Engineer: How does a small helical binder grip a mostly helical patch of protein surface, where tyrosine rings and aliphatic side chains lie among polar and positively charged groups? The target is glutaredoxin from a Cytophagales bacterium.

Target sequence: MKFHPNELFFIYDASSTYSRQTLAYAYTFTKHVQAHEVQKDPFTTTLWREILNRLNCSAKDLLNRAHKDYQGVIAGGSYDEEAWLHILTHNAHLIRYPIAIFGKKAVLCKSPTDIQKLRPAKPKVETQWA

Starting minibinder, 69 residues: SSDEAIRIVLEYLGEISVTDPEEFRRLAEAFLKVAREKREVAKKFIEAGKGGEPAMRKILKMLEEVVNQ

The two are predicted to dock like this:
Amino acid sequence: MKFHPNELFFIYDASSTYSRQTLAYAYTFTKHVQAHEVQKDPFTTTLWREILNRLNCSAKDLLNRAHKDYQGVIAGGSYDEEAWLHILTHNAHLIRYPIAIFGKKAVLCKSPTDIQKLRPAKPKVETQWA
Amino acid sequence: SSDEAIRIVLEYLGEISVTDPEEFRRLAEAFLKVAREKREVAKKFIEAGKGGEPAMRKILKMLEEVVNQ
Repeated sequence: MKFHPNELFFIYDASSTYSRQTLAYAYTFTKHVQAHEVQKDPFTTTLWREILNRLNCSAKDLLNRAHKDYQGVIAGGSYDEEAWLHILTHNAHLIRYPIAIFGKKAVLCKSPTDIQKLRPAKPKVETQWA
Repeated sequence: SSDEAIRIVLEYLGEISVTDPEEFRRLAEAFLKVAREKREVAKKFIEAGKGGEPAMRKILKMLEEVVNQ
């Protein structure tokens, strides 16, 4: 399981209406979608680390703290960054929002249209004029 | 899989065609634009939706009309 530069890598929870909505918007973004349901496609810690690096956030920040499994098993503990990565890897069903990766960028889809942030940015300054 | 994700999207569109017509209109318009530009994507949706739930019929008919132009 790996990223392809012209393909959208999309991570979602099929039981969530919000995630299904965001998946529908993903198919309007590009013709090439590699969709992964979190409960069916387990990821390695290496892959999660690559995802977190592109998101520029911690593993802790991906988790839904309101989820009963979080409150029952994880809440109240003290963990370092590697332990949080391990928790995420073994509890990926606890992610709060869909995650989309395209090229070297990733977005945490807090809104169904956040996927549009993955479009290539226009240059802010034309280097040929500077 | 790809086919399962496509069926999930079609089921969602079918559901909101009744429960949230305004959202259905926005997403259907986006899908029809894709269908006009990239007929192969539309054909994958139509194929994945064959034998599916009746709720999908509205969006599938719209896609078929575009592909068959």

Analyst: It has to cover nonpolar surface without stranding polar groups away from water. All the structures and outcomes here are computed predictions, untested by experiment.

Engineer: What happens to binding if binder Glu15, in helix 1, goes to Thr?

Analyst: Predicted binding decreases. Glu15 has no consistent target contact, and the variant cannot be placed reliably. Threonine's branched side chain may suit the helix less well.

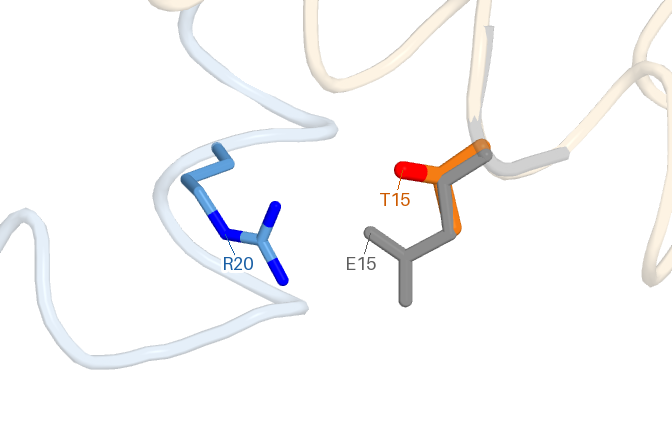
Binder Glu15 to Thr, overlaid on the earlier pose near target Arg20, with the old side chain gray, the new one orange and target residues blue. Throughout, dashed lines are the polar contacts of just the one model drawn; the text counts only contacts that most of the models share.

Engineer: Does binder Glu23 to Tyr, in helix 2, improve, impair or maintain binding?

Analyst: It likely impairs it severely. Glu23 has no stable partner in the starting design, and with a bulky ring replacing the acid, no dependable pose emerges. The contacts don't reveal why.

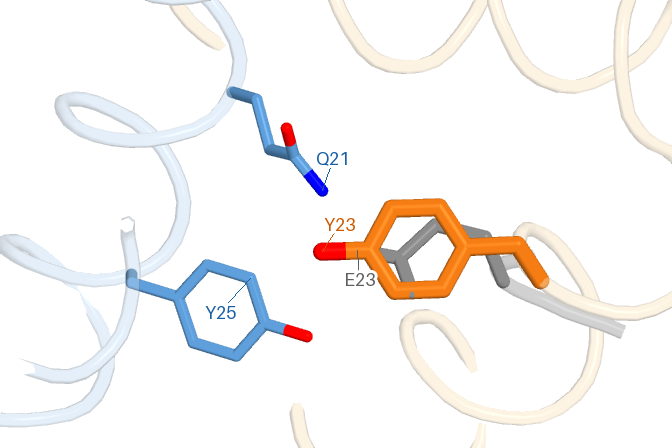
Binder Glu23 to Tyr, overlaid on the earlier pose, with target Gln21 and Tyr25.

Engineer: How do binder Val9 to Lys and Ala30 to Ser together affect the favourability of binding?

Analyst: It is predicted to drop sharply. Neither Val9 in helix 1 nor Ala30 in helix 2 holds a lasting contact beforehand, and the variant's placement is uncertain. Both mutations make nonpolar positions polar, which may hurt, but their effects can't be separated.

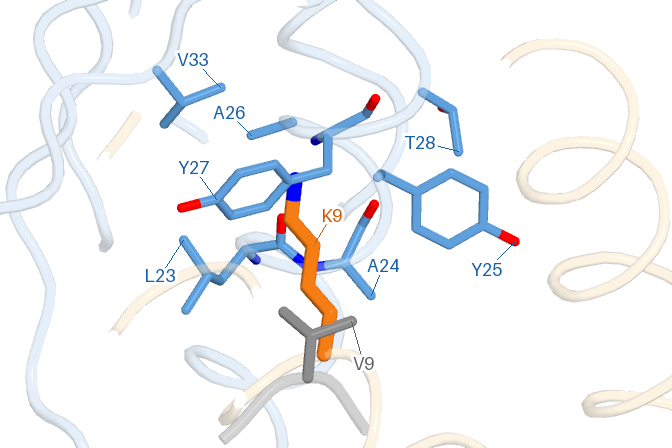
Binder Val9 to Lys, overlaid on the earlier pose, with target residues including Leu23, Ala24 and Tyr27.

Engineer: Is the binder improved by changing its Val41, in helix 3, to Tyr?

Analyst: It appears not; modelled binding is far worse. Valine makes no persistent contact, and the tyrosine variant has no clear docking position. The ring may be too large, though no contact establishes that.

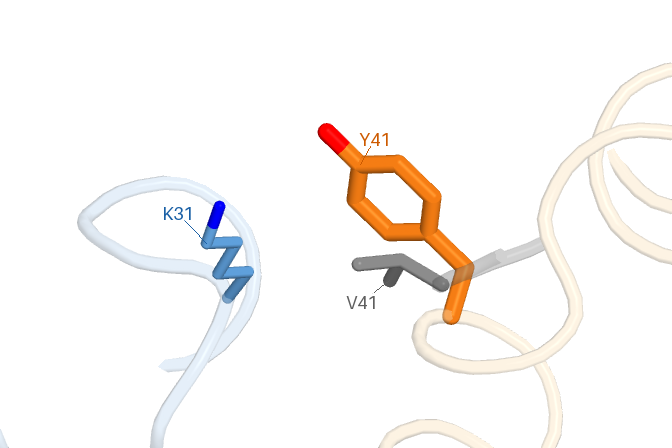
Binder Val41 to Tyr, overlaid on the earlier pose, with target Lys31.

Engineer: Following binder Glu15 to Asp, how does the variant compare with the working design, still the starting sequence?

Analyst: It is expected to bind worse. There is no regular contact to lose, and the new pose is unreliable. Aspartate keeps the charge but, like threonine, favours helices less than glutamate, which could explain both results.

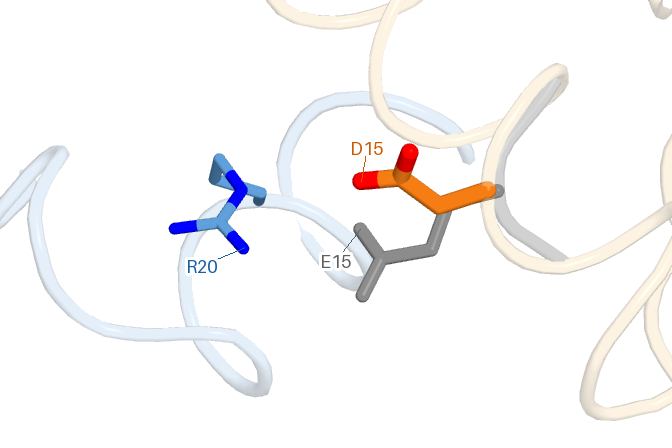
Binder Glu15 to Asp, with target Arg20.

Engineer: Suppose binder Gly14 goes to Ala and Lys38 to Asp. What happens?

Analyst: Predicted binding increases greatly, and both mutations enter the working design. In a binder loop, Lys38 had no steady partner, whereas Asp38 rests against target Lys31 and forms a salt bridge with it. The pose shifts, bringing binder Ala5 against target Tyr12, binder Ile8 against target Leu23, and binder Val34 against target Thr28.

Reversing the charge plausibly turns repulsion into attraction. Position 14 has no stable contact either way, but alanine may stiffen helix 1, so neither mutation earns sole credit.

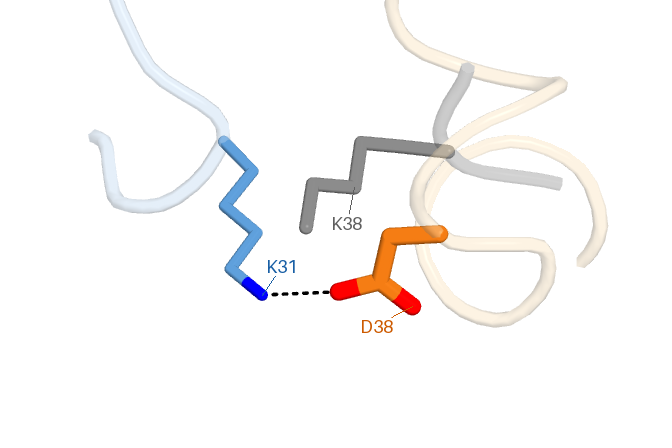
Binder Lys38 to Asp, with target Lys31.

Engineer: What is your estimate for binder Ala30 to Met?

Analyst: It likely maintains binding. Alanine now touches target Thr28, and methionine also reaches target Tyr25. Ordering a flexible side chain may offset the added contact. Ala30 stays.

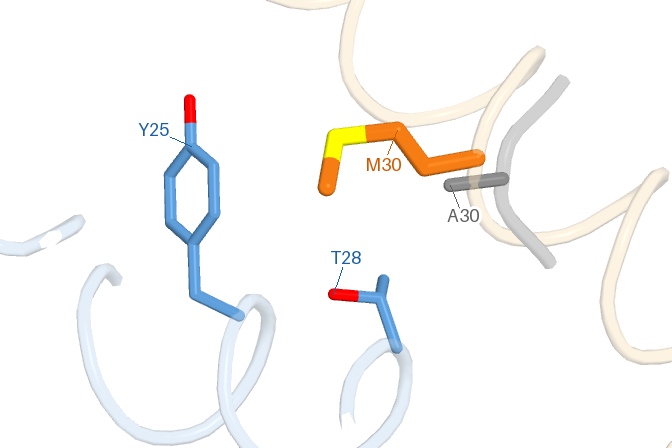
Binder Ala30 to Met, with target Tyr25 and Thr28.

Engineer: How does binder Arg39 to Lys, in helix 3, affect the favourability of binding?

Analyst: It goes up in the prediction, and Lys39 is carried forward. Neither positive side chain consistently meets the target, and elsewhere binder Phe31 loses contact with target Thr28. The contacts don't explain the gain.

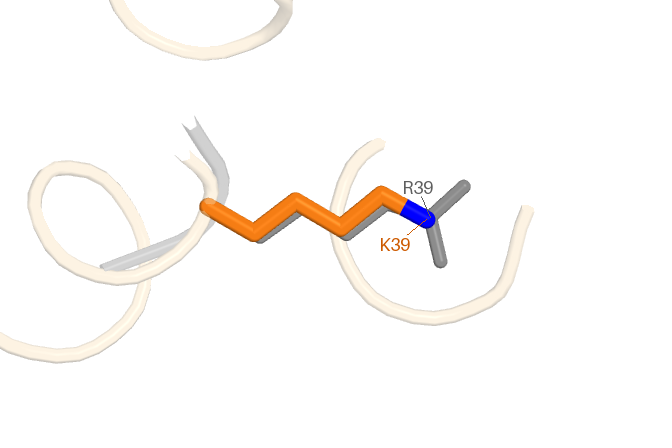
Binder Arg39 to Lys, with no target residue close enough to draw.

Engineer: Does changing its Ile6 to Arg improve the binder?

Analyst: Apparently not; computed binding worsens greatly. Ile6, in helix 1, lies against target Tyr27, while the arginine variant finds no convincing pose. A long, charged side chain is probably a poor substitute for compact hydrocarbon against that ring.

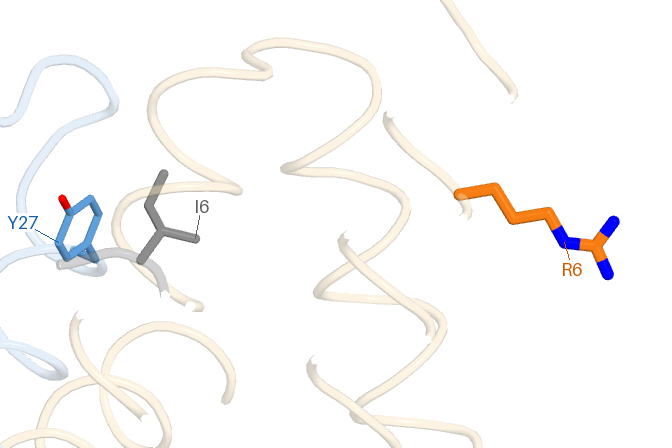
Binder Ile6 to Arg, overlaid on the earlier pose, with target Tyr27.

Engineer: After binder Leu27 to Tyr, in helix 2, how does the variant compare with the working design?

Analyst: It is predicted to bind far worse. Both side chains touch target Ala24 and Tyr25, but the pose moves. Binder Phe31 regains target Thr28, while binder Ile8 loses target Leu23 and binder Val34 loses target Lys31. The larger ring may lever other parts of the interface apart.

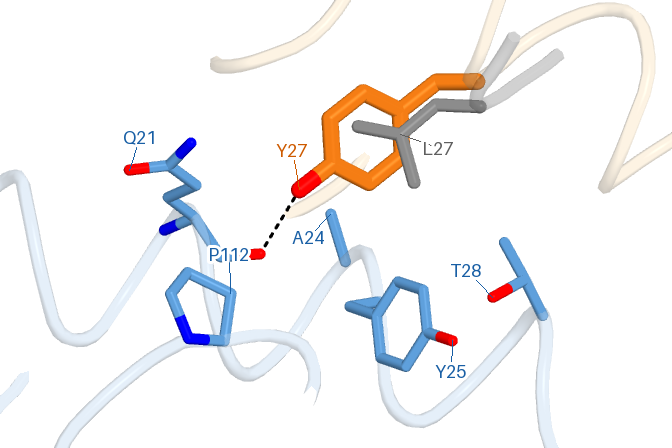
Binder Leu27 to Tyr, with target residues including Ala24, Tyr25 and Thr28.

Engineer: What happens with binder Ala5 to Lys plus Val9 to Leu, both in helix 1?

Analyst: Modelled binding decreases steeply. Ala5 sits against target Tyr12 and Tyr27, and Val9 nestles among target Leu23, Ala24 and Tyr27. The variant has no trustworthy placement. Both replacements are larger, suggesting crowding, though either could be responsible.

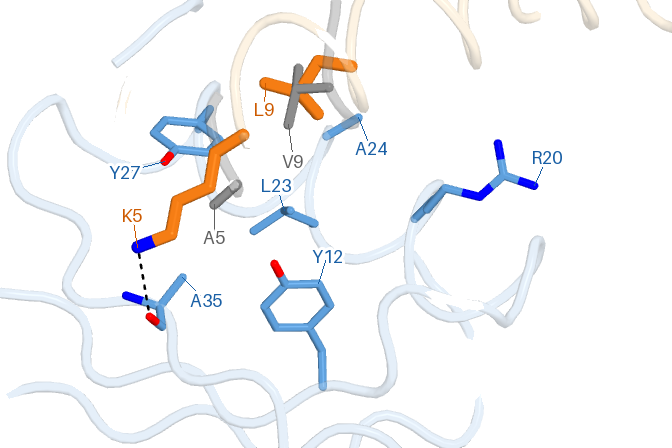
Binder Ala5 to Lys and Val9 to Leu, with target residues including Tyr12, Leu23, Ala24 and Tyr27.

Engineer: Would binder Val9 to Thr with Tyr12 to Lys improve, impair or maintain binding?

Analyst: It likely impairs it severely. Binder Tyr12, also in helix 1, covers target Gln21 and Ala24, beside the patch under binder Val9, and the variant cannot be positioned confidently. Threonine keeps valine's shape but adds a hydroxyl, while lysine swaps a ring for a charge. Either may spoil the nonpolar fit.

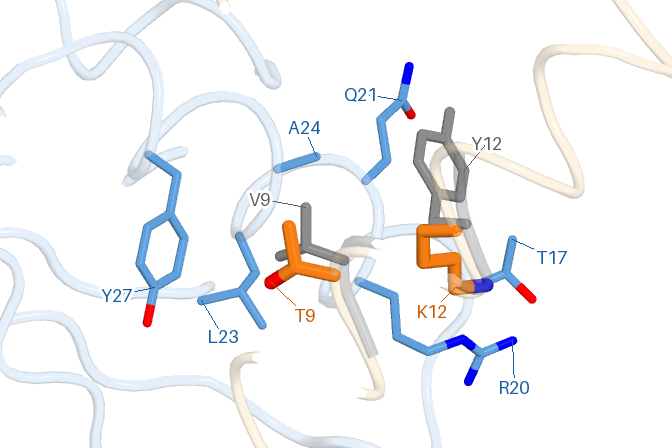
Binder Val9 to Thr and Tyr12 to Lys, overlaid on the earlier pose, with target residues including Gln21, Leu23, Ala24 and Tyr27.

Engineer: How does the favourability of binding respond to binder Glu23 to Asp?

Analyst: It is computed to go down. Glu23 now hydrogen-bonds to target Tyr25 and lies against it. Aspartate keeps that bond and adds one to target Gln21, but loses the packing. Glutamate's reach may matter more than an extra hydrogen bond, and the earlier tyrosine variant suggests bulk alone is no substitute.

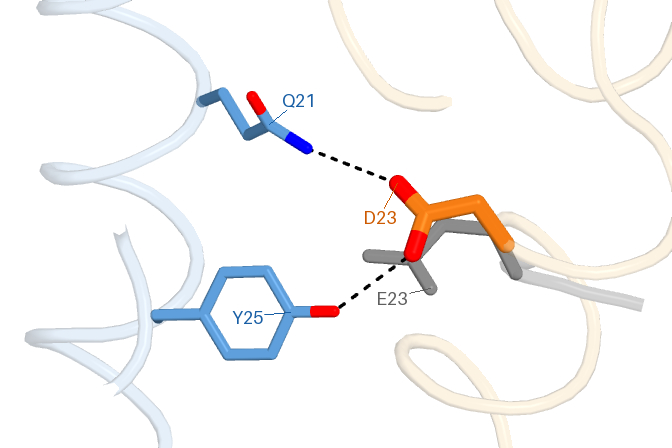
Binder Glu23 to Asp, with target Gln21 and Tyr25.

Engineer: Is the binder improved by changing its Phe31, in helix 2, to Leu?

Analyst: It appears so; predicted binding is better, and Leu31 joins the working design. Both residues contact target Tyr27. The smaller leucine may fit there more comfortably, although the unchanged partner leaves the reason open.

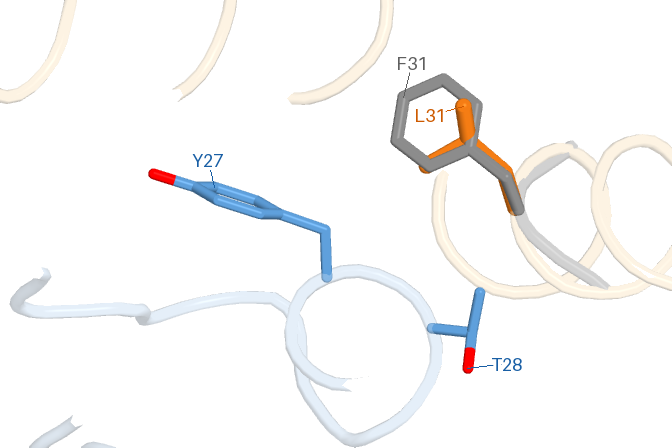
Binder Phe31 to Leu, with target Tyr27 and Thr28.

Engineer: Following binder Ile6 to Val, how does binding compare with the working design?

Analyst: It is expected to be comparable. Valine still meets target Tyr27, so this position seems to tolerate a shorter hydrocarbon much better than arginine. Ile6 is retained.

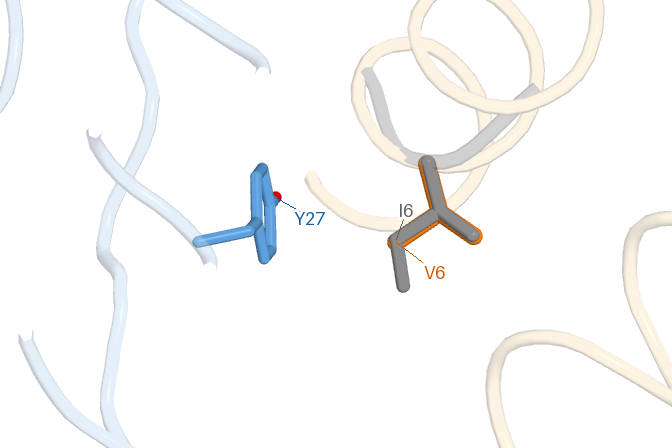
Binder Ile6 to Val, with target Tyr27.

Engineer: What happens if binder Ile6 to Val comes with Leu31 to Pro?

Analyst: Predicted binding decreases greatly. Val6 only grazes target Tyr27, and Pro31 loses leucine's contact with it. Binder Ala5 leaves target Tyr12 and Tyr27, and binder Val34 leaves target Thr28. Since Val6 alone is tolerated, proline is the likely cause. Lacking a backbone amide hydrogen, it probably distorts helix 2.

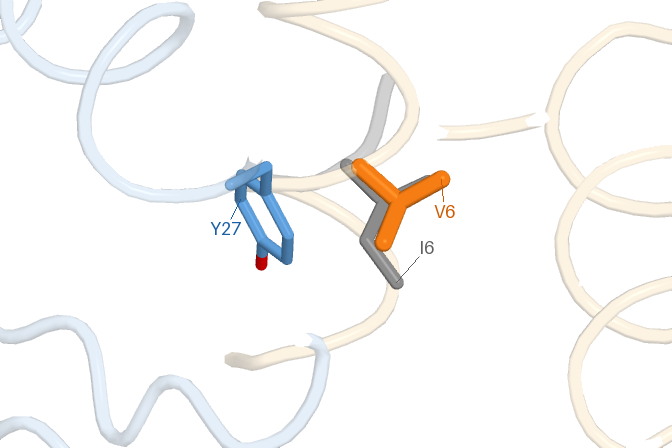
Binder Ile6 to Val in the paired variant, with target Tyr27.

Engineer: Which design is best overall?

Analyst: The one carrying Gly14 to Ala, Phe31 to Leu, Lys38 to Asp and Arg39 to Lys. It is predicted to bind far better than the start, with a confidently modelled interface.

Final sequence: SSDEAIRIVLEYLAEISVTDPEEFRRLAEALLKVAREDKEVAKKFIEAGKGGEPAMRKILKMLEEVVNQ

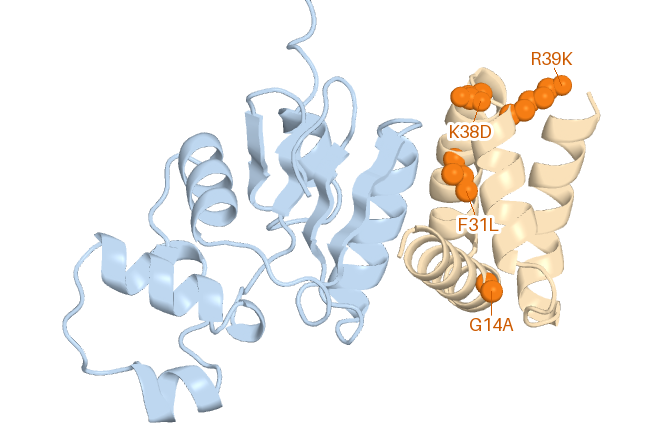
The final complex, with the target pale blue, the binder pale orange and side chains that differ from the start as orange spheres.

Engineer: So what does this target want from a binder?

Analyst: The predictions favour a closely fitted, largely nonpolar face. On binder helix 1, small Ala5, aliphatic Ile6, Ile8 and Val9, and aromatic Tyr12 cover the area around target Tyr12, Leu23, Ala24 and Tyr27. On helix 2, Leu27, Ala30, Leu31 and Val34 extend that cover to target Tyr25 and Thr28. Valine is tolerated at binder position 6 and methionine at 30, while leucine is preferred to phenylalanine at 31. From helix 3, Val41 meets target Lys31 and Phe45 meets target Tyr27.

Two binder acids flank this face: Glu23, long enough to both lie against and hydrogen-bond to target Tyr25, and Asp38, paired with target Lys31. The predictions disfavour tyrosine at binder positions 23, 27 and 41, threonine or aspartate at 15, proline at 31, and variants that bring positive charge onto the contact face of helix 1.